# A nanobody interface on a glutathione binding-like protein

The binder covers a largely helical surface of a glutathione binding-like protein from Hyphomicrobiales, where aromatic and aliphatic side chains lie among polar and charged ones. It is a nanobody of 123 residues and reaches this surface with all three CDR loops. None of the designs has been made or assayed, so structures and binding outcomes alike are computed rather than measured.

Target sequence, possibly one domain of the protein: MQPEGSTGRYRQQSWLNFIASELHKMYSPWLFHPEYGTQAQDVARQKIAERLGVVESHLAKSGPYLAGERFSAADAYLFTIVGWSAFTKVDLTAFPQLRAFMDRVGARPNVRAAMQAEGMKIAA

Starting nanobody: QVQLVESGGGLAKPGGSLRLSCVATGTLSFGYIMGWYRQAPGKDRELVAEIIPEDDLLYADSVKGRFTISRDDAKNAVYLQMSDLKSEDTAVYYCNIKEPVLGRGDIYAEDYWGQGTRVTVSS

Folding the sequences together gives this model.
């Protein structure tokens, strides 16, 4: 008999790997270093947009979180990395499900209590 | 609201050193970007140094190898150690914090600025 946590953990790890390799590395260091030039940064933003499209499509069909109905470390990681859009001119207007996800995660009591330590404020 | 107070400016000779300090008061998170900007008379404010996510450091080319940015989270402080000062480093130096803000499906940054501390480098 397999506990439900083991299936959820496998899906969580798949999303953690995706975020690390496909999103995190495109945001940092590329978008934080102007010496790389605007052309390279625009390419990084386009690649980010393509990967965010994968996340958008997933959230549109599955949810409310990446690995299912329960909040997990993959959601916290995605929230943190996508939160860097505040500093990096990554445009999220094409991703309404991702934006709803950001609001949903940001509204969680434990996340709101930790927002000071994570460096994100929720506007009133 | 966050308030930032710079100190440590003053007069230096070419080749000299100064250490700027900035202390933040008010509610402040650890995820913010902290940095130093400067503005010489008649010029636009320009980035000097910044601590960006994952404790990576960004320096203007004009100060690389001469200036070092650091922070002390326990004191809510950021520092700029300036060495090998040159006359072109003469400016008002401003502490800056950028906080990310999430609101109604939007993610943006708010800037906070100190009052500035003057650095003058002259022979």
């Amino acid at each position: 008999m397999q506990p439900e946590g083991s299936t959820g953990r496998y899906r969580q790890q798949s999303w953690l790997n995706f975020i690390a390799s496909e999103l995190h590395k495109m945001y940092s260091p590329w978008l934080f270093h102007p010496e790389y030039g605007t052309q390279a940064q625009d390419v990084a933003r386009q690649k980010i947009a393509e990967r965010l499209g994968v996340v958008e499509s997933h959230l549109a069909k599955s949810g409310p979180y990446l690995a299912g109905e329960r909040f997990s470390a993959a959601d916290a990681y995605l929230f943190t990395i996508v939160g860097w859009s505040a500093f990096t001119k990554v445009d999220l207007t094409a991703f309404p499900q991702l934006r709803a996800f950001m609001d949903r995660v940001g509204a969680r009591p434990n996340v709101r209590a930790a927002m000071q330590a994570e460096g994100m404020k929720i506007a009133a | 609201q966050v308030q930032l107070v710079e100190s440590g400016g003053g007069l230096a000779k070419p080749g000299g050193s100064l250490r700027l300090s900035c202390v933040a008061t008010g509610t402040l998170s650890f995820g913010y970007i902290m940095g130093w900007y400067r503005q010489a008379p008649g010029k636009d404010r320009e980035l000097v140094a910044e601590i960006i996510p994952e404790d990576d450091l960004l320096y203007a080319d004009s100060v690389k190898g001469r200036f070092t940015i650091s922070r002390d989270d326990a004191k809510n402080a950021v520092y700029l150690q300036m060495s090998d000062l040159k006359s072109e480093d003469t400016a008002v130096y401003y502490c800056n914090i950028k906080e990310p803000v999430l609101g109604r499906g939007d993610i943006y940054a708010e800037d906070y600025w100190g009052q500035g501390t003057r650095v003058t480098v002259s022979s």

Numbering is sequential along each chain, with no antibody scheme applied. At the start, CDR2 sits against target H24, S28, F32, H33, P34 and W84. CDR3 runs across target F87, reaches R99 and D103, and pairs with the backbone around K121, while CDR1 meets target Q116 and A117. Each mutant is built on, and compared with, the baseline, meaning the best design so far. Mutations always refer to the binder.

## The CDR2 patch and the CDR3 tip

For this binder, the CDR2 mutations I52L, E54G and D56E together are predicted to hinder binding. E54 hydrogen-bonds to target H24 and S28 and rests on W84, all of which glycine gives up. L52 keeps target F32 but loses H33, E56 retains the hydrogen bond to H33, and the pose shifts. Losing the glutamate at 54 is a plausible cause, although this mutant does not isolate it.

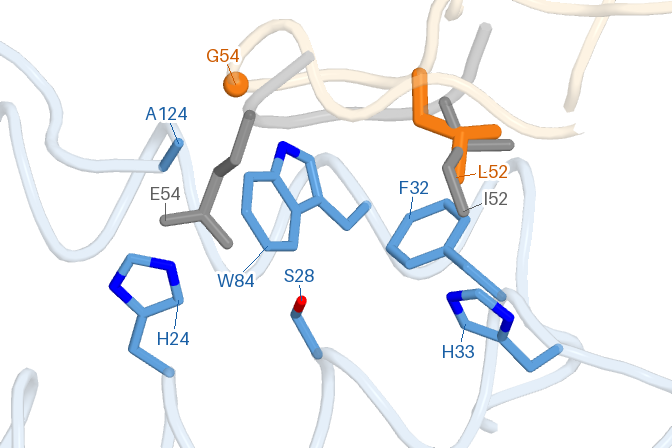
E54G and I52L near target H24, S28, F32, H33 and W84, with old side chains in gray, new ones in orange and target residues in blue. Throughout, dashed lines are the polar contacts of just the one model drawn; the text follows the consensus of the predictions, so the two can differ.

Predicted affinity following G105Y, in CDR3, turns out much lower. The backbone of G105 hydrogen-bonds to target R99 and D103, whereas the tyrosine mutant cannot be placed on the target with confidence. So close a backbone approach may leave no room for a ring.

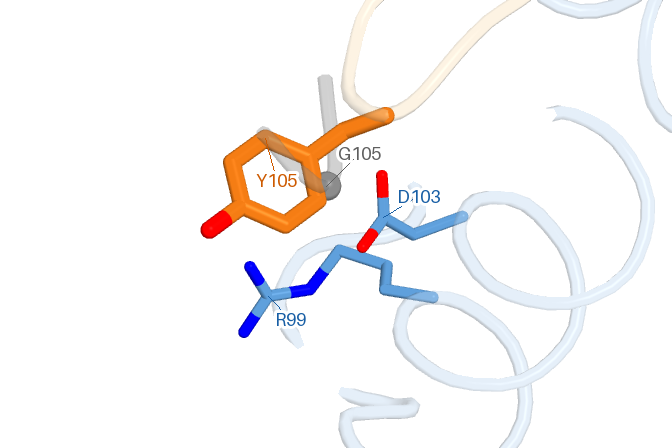
G105Y beside target R99 and D103.

## CDR1 and the edges of the site

The next mutant carries L28K in CDR1, and the predicted outcome is essentially no change in affinity. The leucine only grazes target Q116, and the lysine finds no lasting partner. A position this peripheral can apparently trade a hydrophobic side chain for a charged one. The starting design remains the baseline.

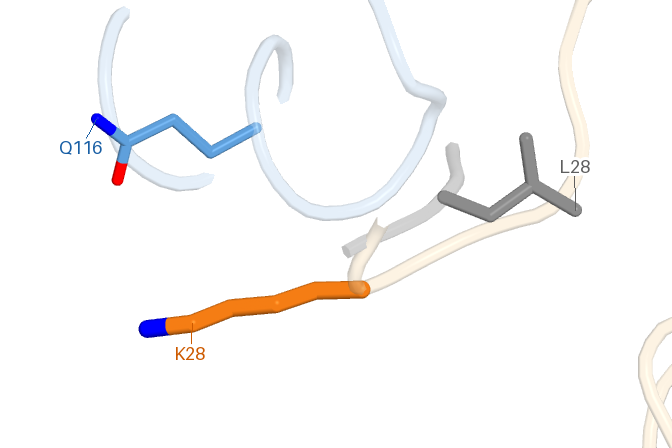
L28K near target Q116.

For this binder, P100R in CDR3 is modelled as binding-neutral. The proline lies against target F87, G119 and M120 and forms a backbone hydrogen bond with K121. Arginine loses that bond and G119, but keeps F87 and M120 and adds G83 and A86. Its long aliphatic stem probably substitutes for the proline ring. The mutation is not retained.

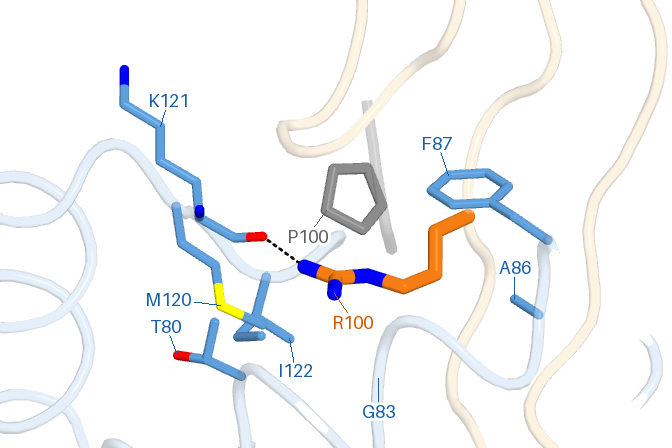
P100R among target G83, A86, F87, M120 and K121.

Computed affinity following L58R, in CDR2, is about the same. Leucine rests on target P34, while arginine lies against H33 and forms a salt bridge with E35. The pose shifts, and binder P100 loses its hold on target M120 and K121. Gains and losses may cancel, and the baseline stays as it is.

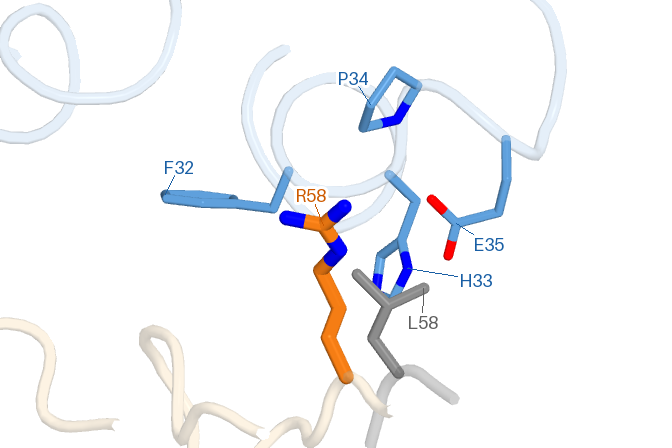
L58R beside target F32, H33, P34 and E35.

With D111E, at the end of CDR3, the predicted outcome is a gain of affinity. Neither aspartate nor glutamate touches the target consistently, so the contacts do not explain the result. D111E is carried forward into the baseline.

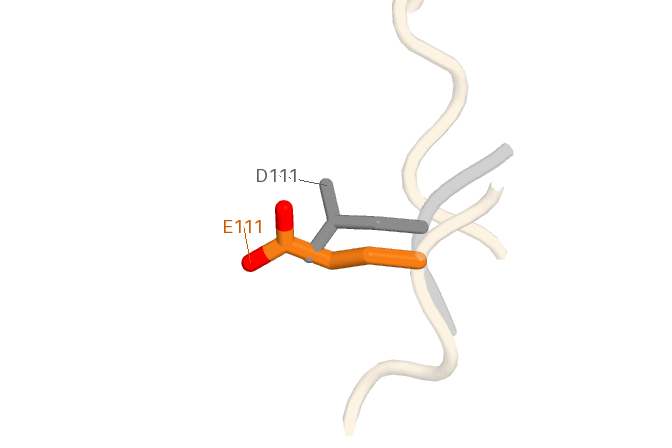
D111E, with no target residue close enough to be drawn.

For this binder, S29Q and F30Q in CDR1, combined with P100L, are predicted to be binding-neutral. In the current baseline, S29 lies against target M120 and K121, and F30 against Q116. The glutamines make little or no contact. L100 keeps target F87 but loses M120 and the backbone bond to K121. This edge of the site seems to contribute little, and the mutations are not kept.

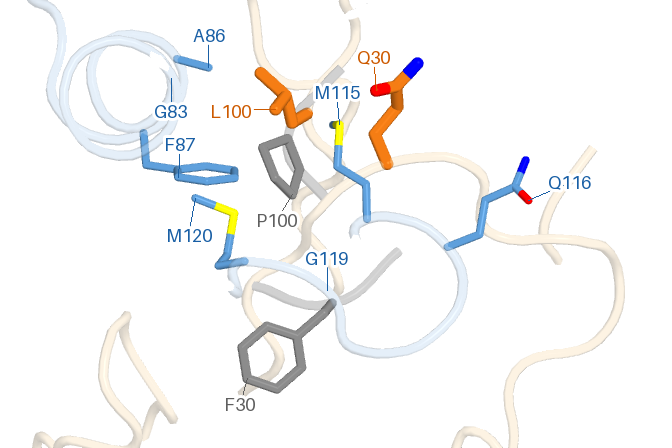
P100L and F30Q near target F87, Q116, G119 and M120.

## Binder positions 105 and 58

Modelled affinity following G105K turns out far lower. Lysine could in principle pair with target D103, but no reliable pose emerges to replace the one in which the glycine backbone bonds to R99 and D103. Since tyrosine behaves the same way, the likely requirement is the small size or backbone freedom of glycine.

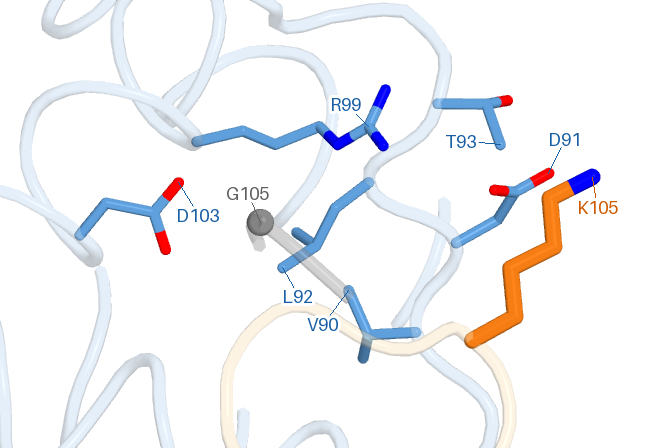
G105K laid onto the earlier design's pose, near target L92, R99 and D103.

For L58E, the predicted outcome is a large loss of affinity. Glutamate gains a hydrogen bond to target H33, but gives up the leucine's contact with P34 and brings a negative charge close to E35. Arginine alone is tolerated here, which points to repulsion from E35 more than to the loss of leucine.

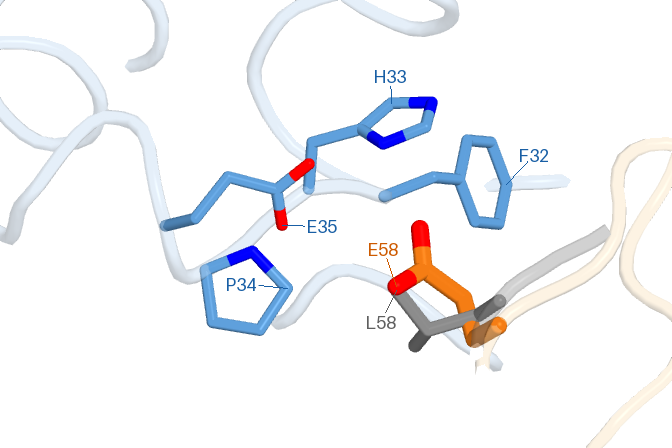
L58E beside target H33, P34 and E35.

## The surface around target W84 and F87

For this binder, G31Q in CDR1 is predicted to help binding. Glycine only brushes target F87 and G119, whereas glutamine reaches in to hydrogen-bond with the backbone of T80 and with W84. An amide suits such a site because it can both donate and accept hydrogen bonds. The pose shifts, bringing binder F30 onto target F79 and M115 and breaking the salt bridge between binder E99 and target K121. G31Q joins D111E in the baseline.

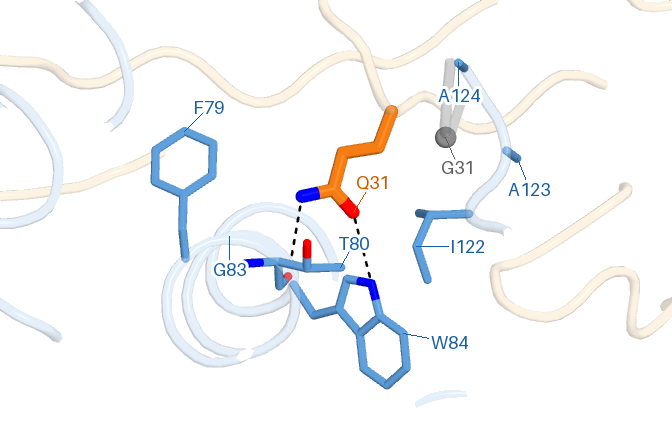
G31Q near target F79, T80, G83 and W84.

Computed affinity following I52L and L58R in CDR2, with K98R in CDR3, is much lower. L52 trades target H33 for P34 while keeping F32. R58 also meets P34, without a salt bridge to E35, and R98 largely loses the contact that lysine makes with target F87. The binder shifts, and Q31 loses its bond to target T80. L58R alone is neutral on an earlier baseline, which casts suspicion on the other mutations or on the combination.

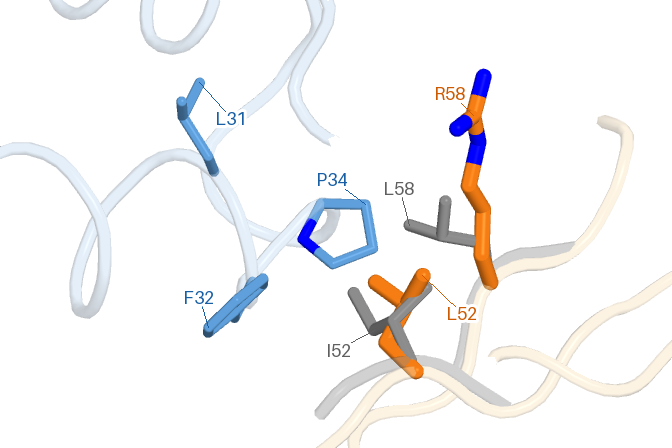
I52L and L58R near target L31, F32 and P34, with the old binder laid onto the new pose.

The next mutant combines E54A and L58K in CDR2 with D106T in CDR3, and the predicted outcome is a loss of affinity. Alanine cannot maintain the contacts of E54 with target H24, S28 and W84. K58 gains a hydrogen bond to the backbone of target F32. T106 keeps the bond to the backbone of target L92 and removes a negative charge near D91, but loses T93. As with E54G, removing the glutamate is the likely cost, though it is not isolated.

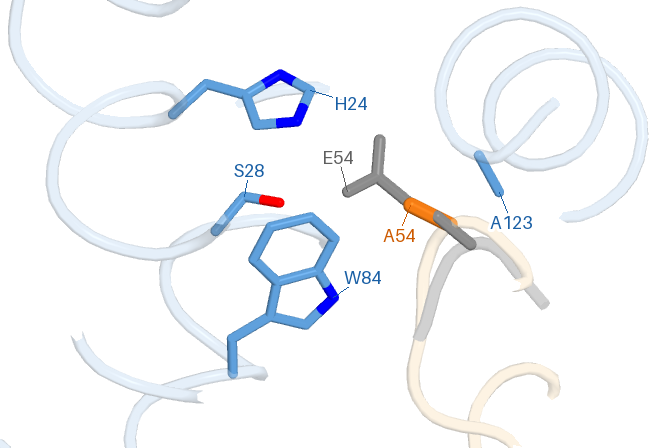
E54A near target H24, S28, W84 and A123.

For this binder, E99Q in CDR3 is modelled as binding-neutral. The glutamate no longer pairs with target K121 in this baseline, and both it and glutamine only skim F87. The charge therefore seems to have little role, and the baseline is unchanged.

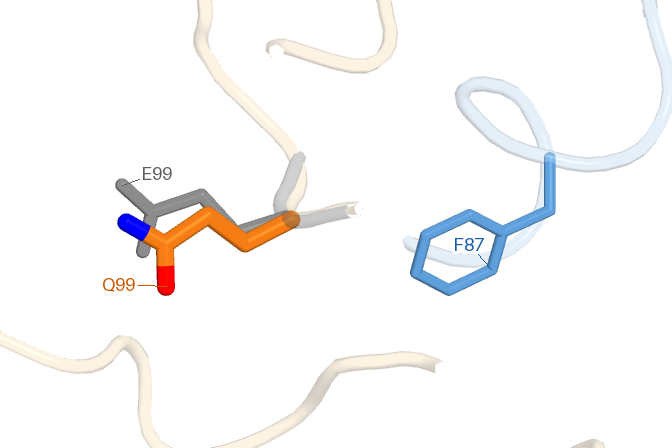
E99Q near target F87.

Predicted affinity following E54Y turns out far lower. Tyrosine still lies against target H24 and W84, but the hydrogen bonds to H24 and S28 disappear. The pose moves, and binder Q31 again loses target T80. Together with the glycine and alanine mutants, this suggests that the site needs the hydrogen bonding of the carboxylate and that bulk cannot replace it.

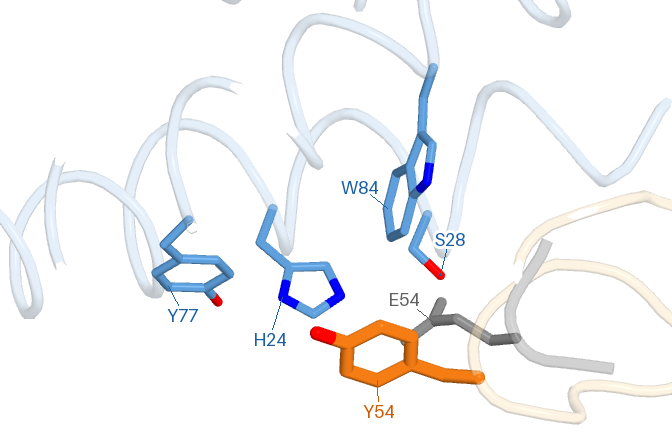
E54Y among target H24, S28, Y77 and W84.

## CDR3 and CDR1 along the target helix from F79 to F87

With P100A, G103R and I107V together in CDR3, the predicted outcome is a gain of affinity. A100 keeps the contact with target F87. V107 stays on target G83, A86 and L92 while losing S85, and binder Q31 gains contact with F87. R103 comes near target D103 but scarcely touches it. Smaller side chains may seat the loop better, or the added positive charge may help, but no single mutation can be credited. All three enter the baseline.

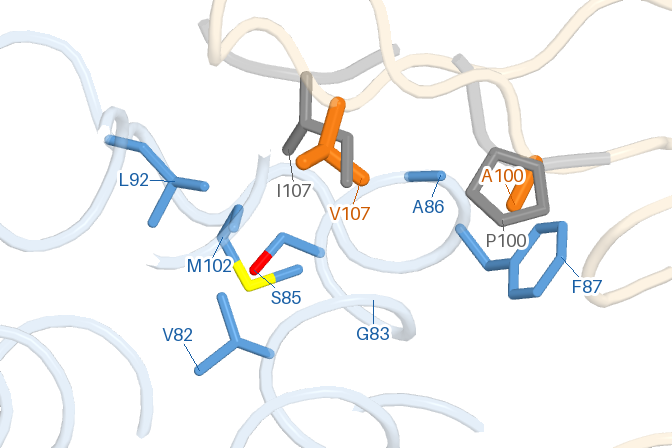
I107V and P100A near target G83, S85, A86, F87 and L92.

For this binder, S29T and F30S in CDR1, with D56P in CDR2, are predicted to be binding-neutral. T29 makes only glancing contact. Where F30 lies on target F79 and G83, serine turns to M120 and K121 and hydrogen-bonds to the K121 backbone. Proline replaces the aspartate's hydrogen bond to target H33 with one from its own backbone. Binder Q31 loses target T80 but pairs with the backbone of G119. These exchanges appear to balance, and the mutations are not kept.

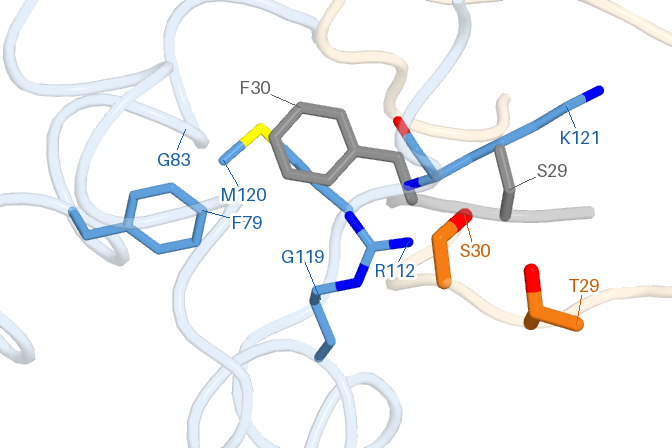
F30S and S29T near target F79, G83, M120 and K121.

Modelled affinity following F30E is essentially unchanged. The residue leaves target F79 and G83 to lie against E118 and form a backbone hydrogen bond with G119. Binder Q31 loses its bond to target W84, while A100 gains contacts with target M120 and K121. As with glutamine and serine, position 30 does not seem to need an aromatic ring. The baseline retains F30.

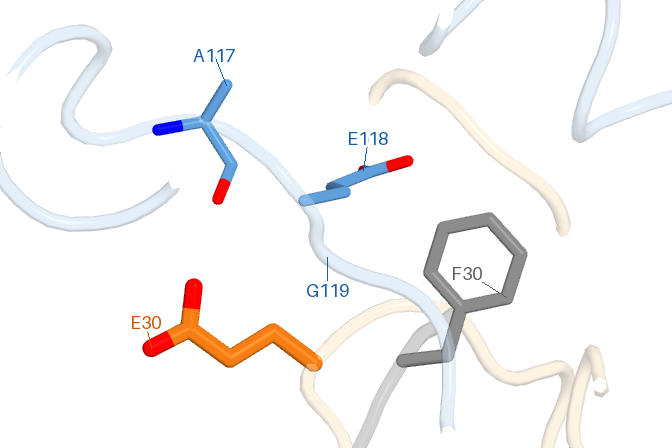
F30E near target A117, E118 and G119, with the old binder laid onto the new pose.

## What the target wants from a binder

The best design carries G31Q, P100A, G103R, I107V and D111E. It is predicted to bind far better than the starting nanobody, and its interface is modelled with confidence.

Final nanobody: QVQLVESGGGLAKPGGSLRLSCVATGTLSFQYIMGWYRQAPGKDRELVAEIIPEDDLLYADSVKGRFTISRDDAKNAVYLQMSDLKSEDTAVYYCNIKEAVLRRGDVYAEEYWGQGTRVTVSS

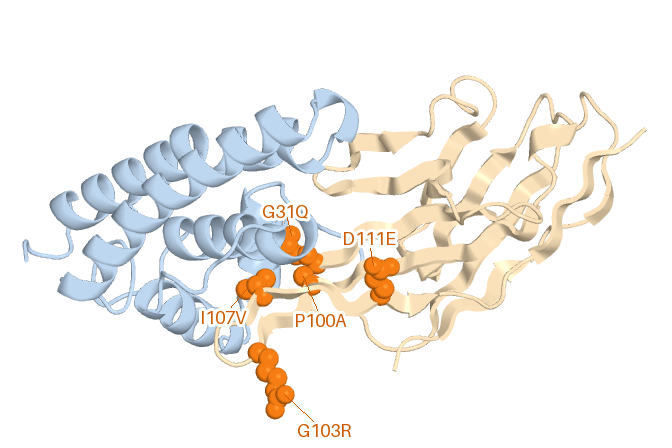
The final complex, with the target in pale blue, the binder in pale orange and the side chains that differ from the start as orange spheres.

The predictions favor polar anchors around a hydrophobic center. Binder position 54 prefers glutamate, bonded to target H24 and S28. Position 105 prefers glycine, with its backbone against target R99 and D103. Position 31 does better with glutamine, which reaches target T80 and W84, than with glycine. Glutamate is also favored at 111, for reasons the contacts do not reveal.

Between the anchors, binder I33, K98 and A100 cover target F87, I52 and P53 cover F32, L102 meets F79 and M102, and V107 lies on G83, A86 and L92. Compact nonpolar side chains suffice at 100 and 107, though most of this packing is not probed by single mutations. Binder positions 28 to 30, 99 and 100 tolerate the substitutions tried, and contacts around target K121 come and go with little predicted effect.

The predictions argue against large side chains at binder position 105, against removing the carboxylate at 54, and against a negative charge at 58, next to target E35. I52L appears only in combinations predicted to bind less well, so isoleucine is the more cautious choice there.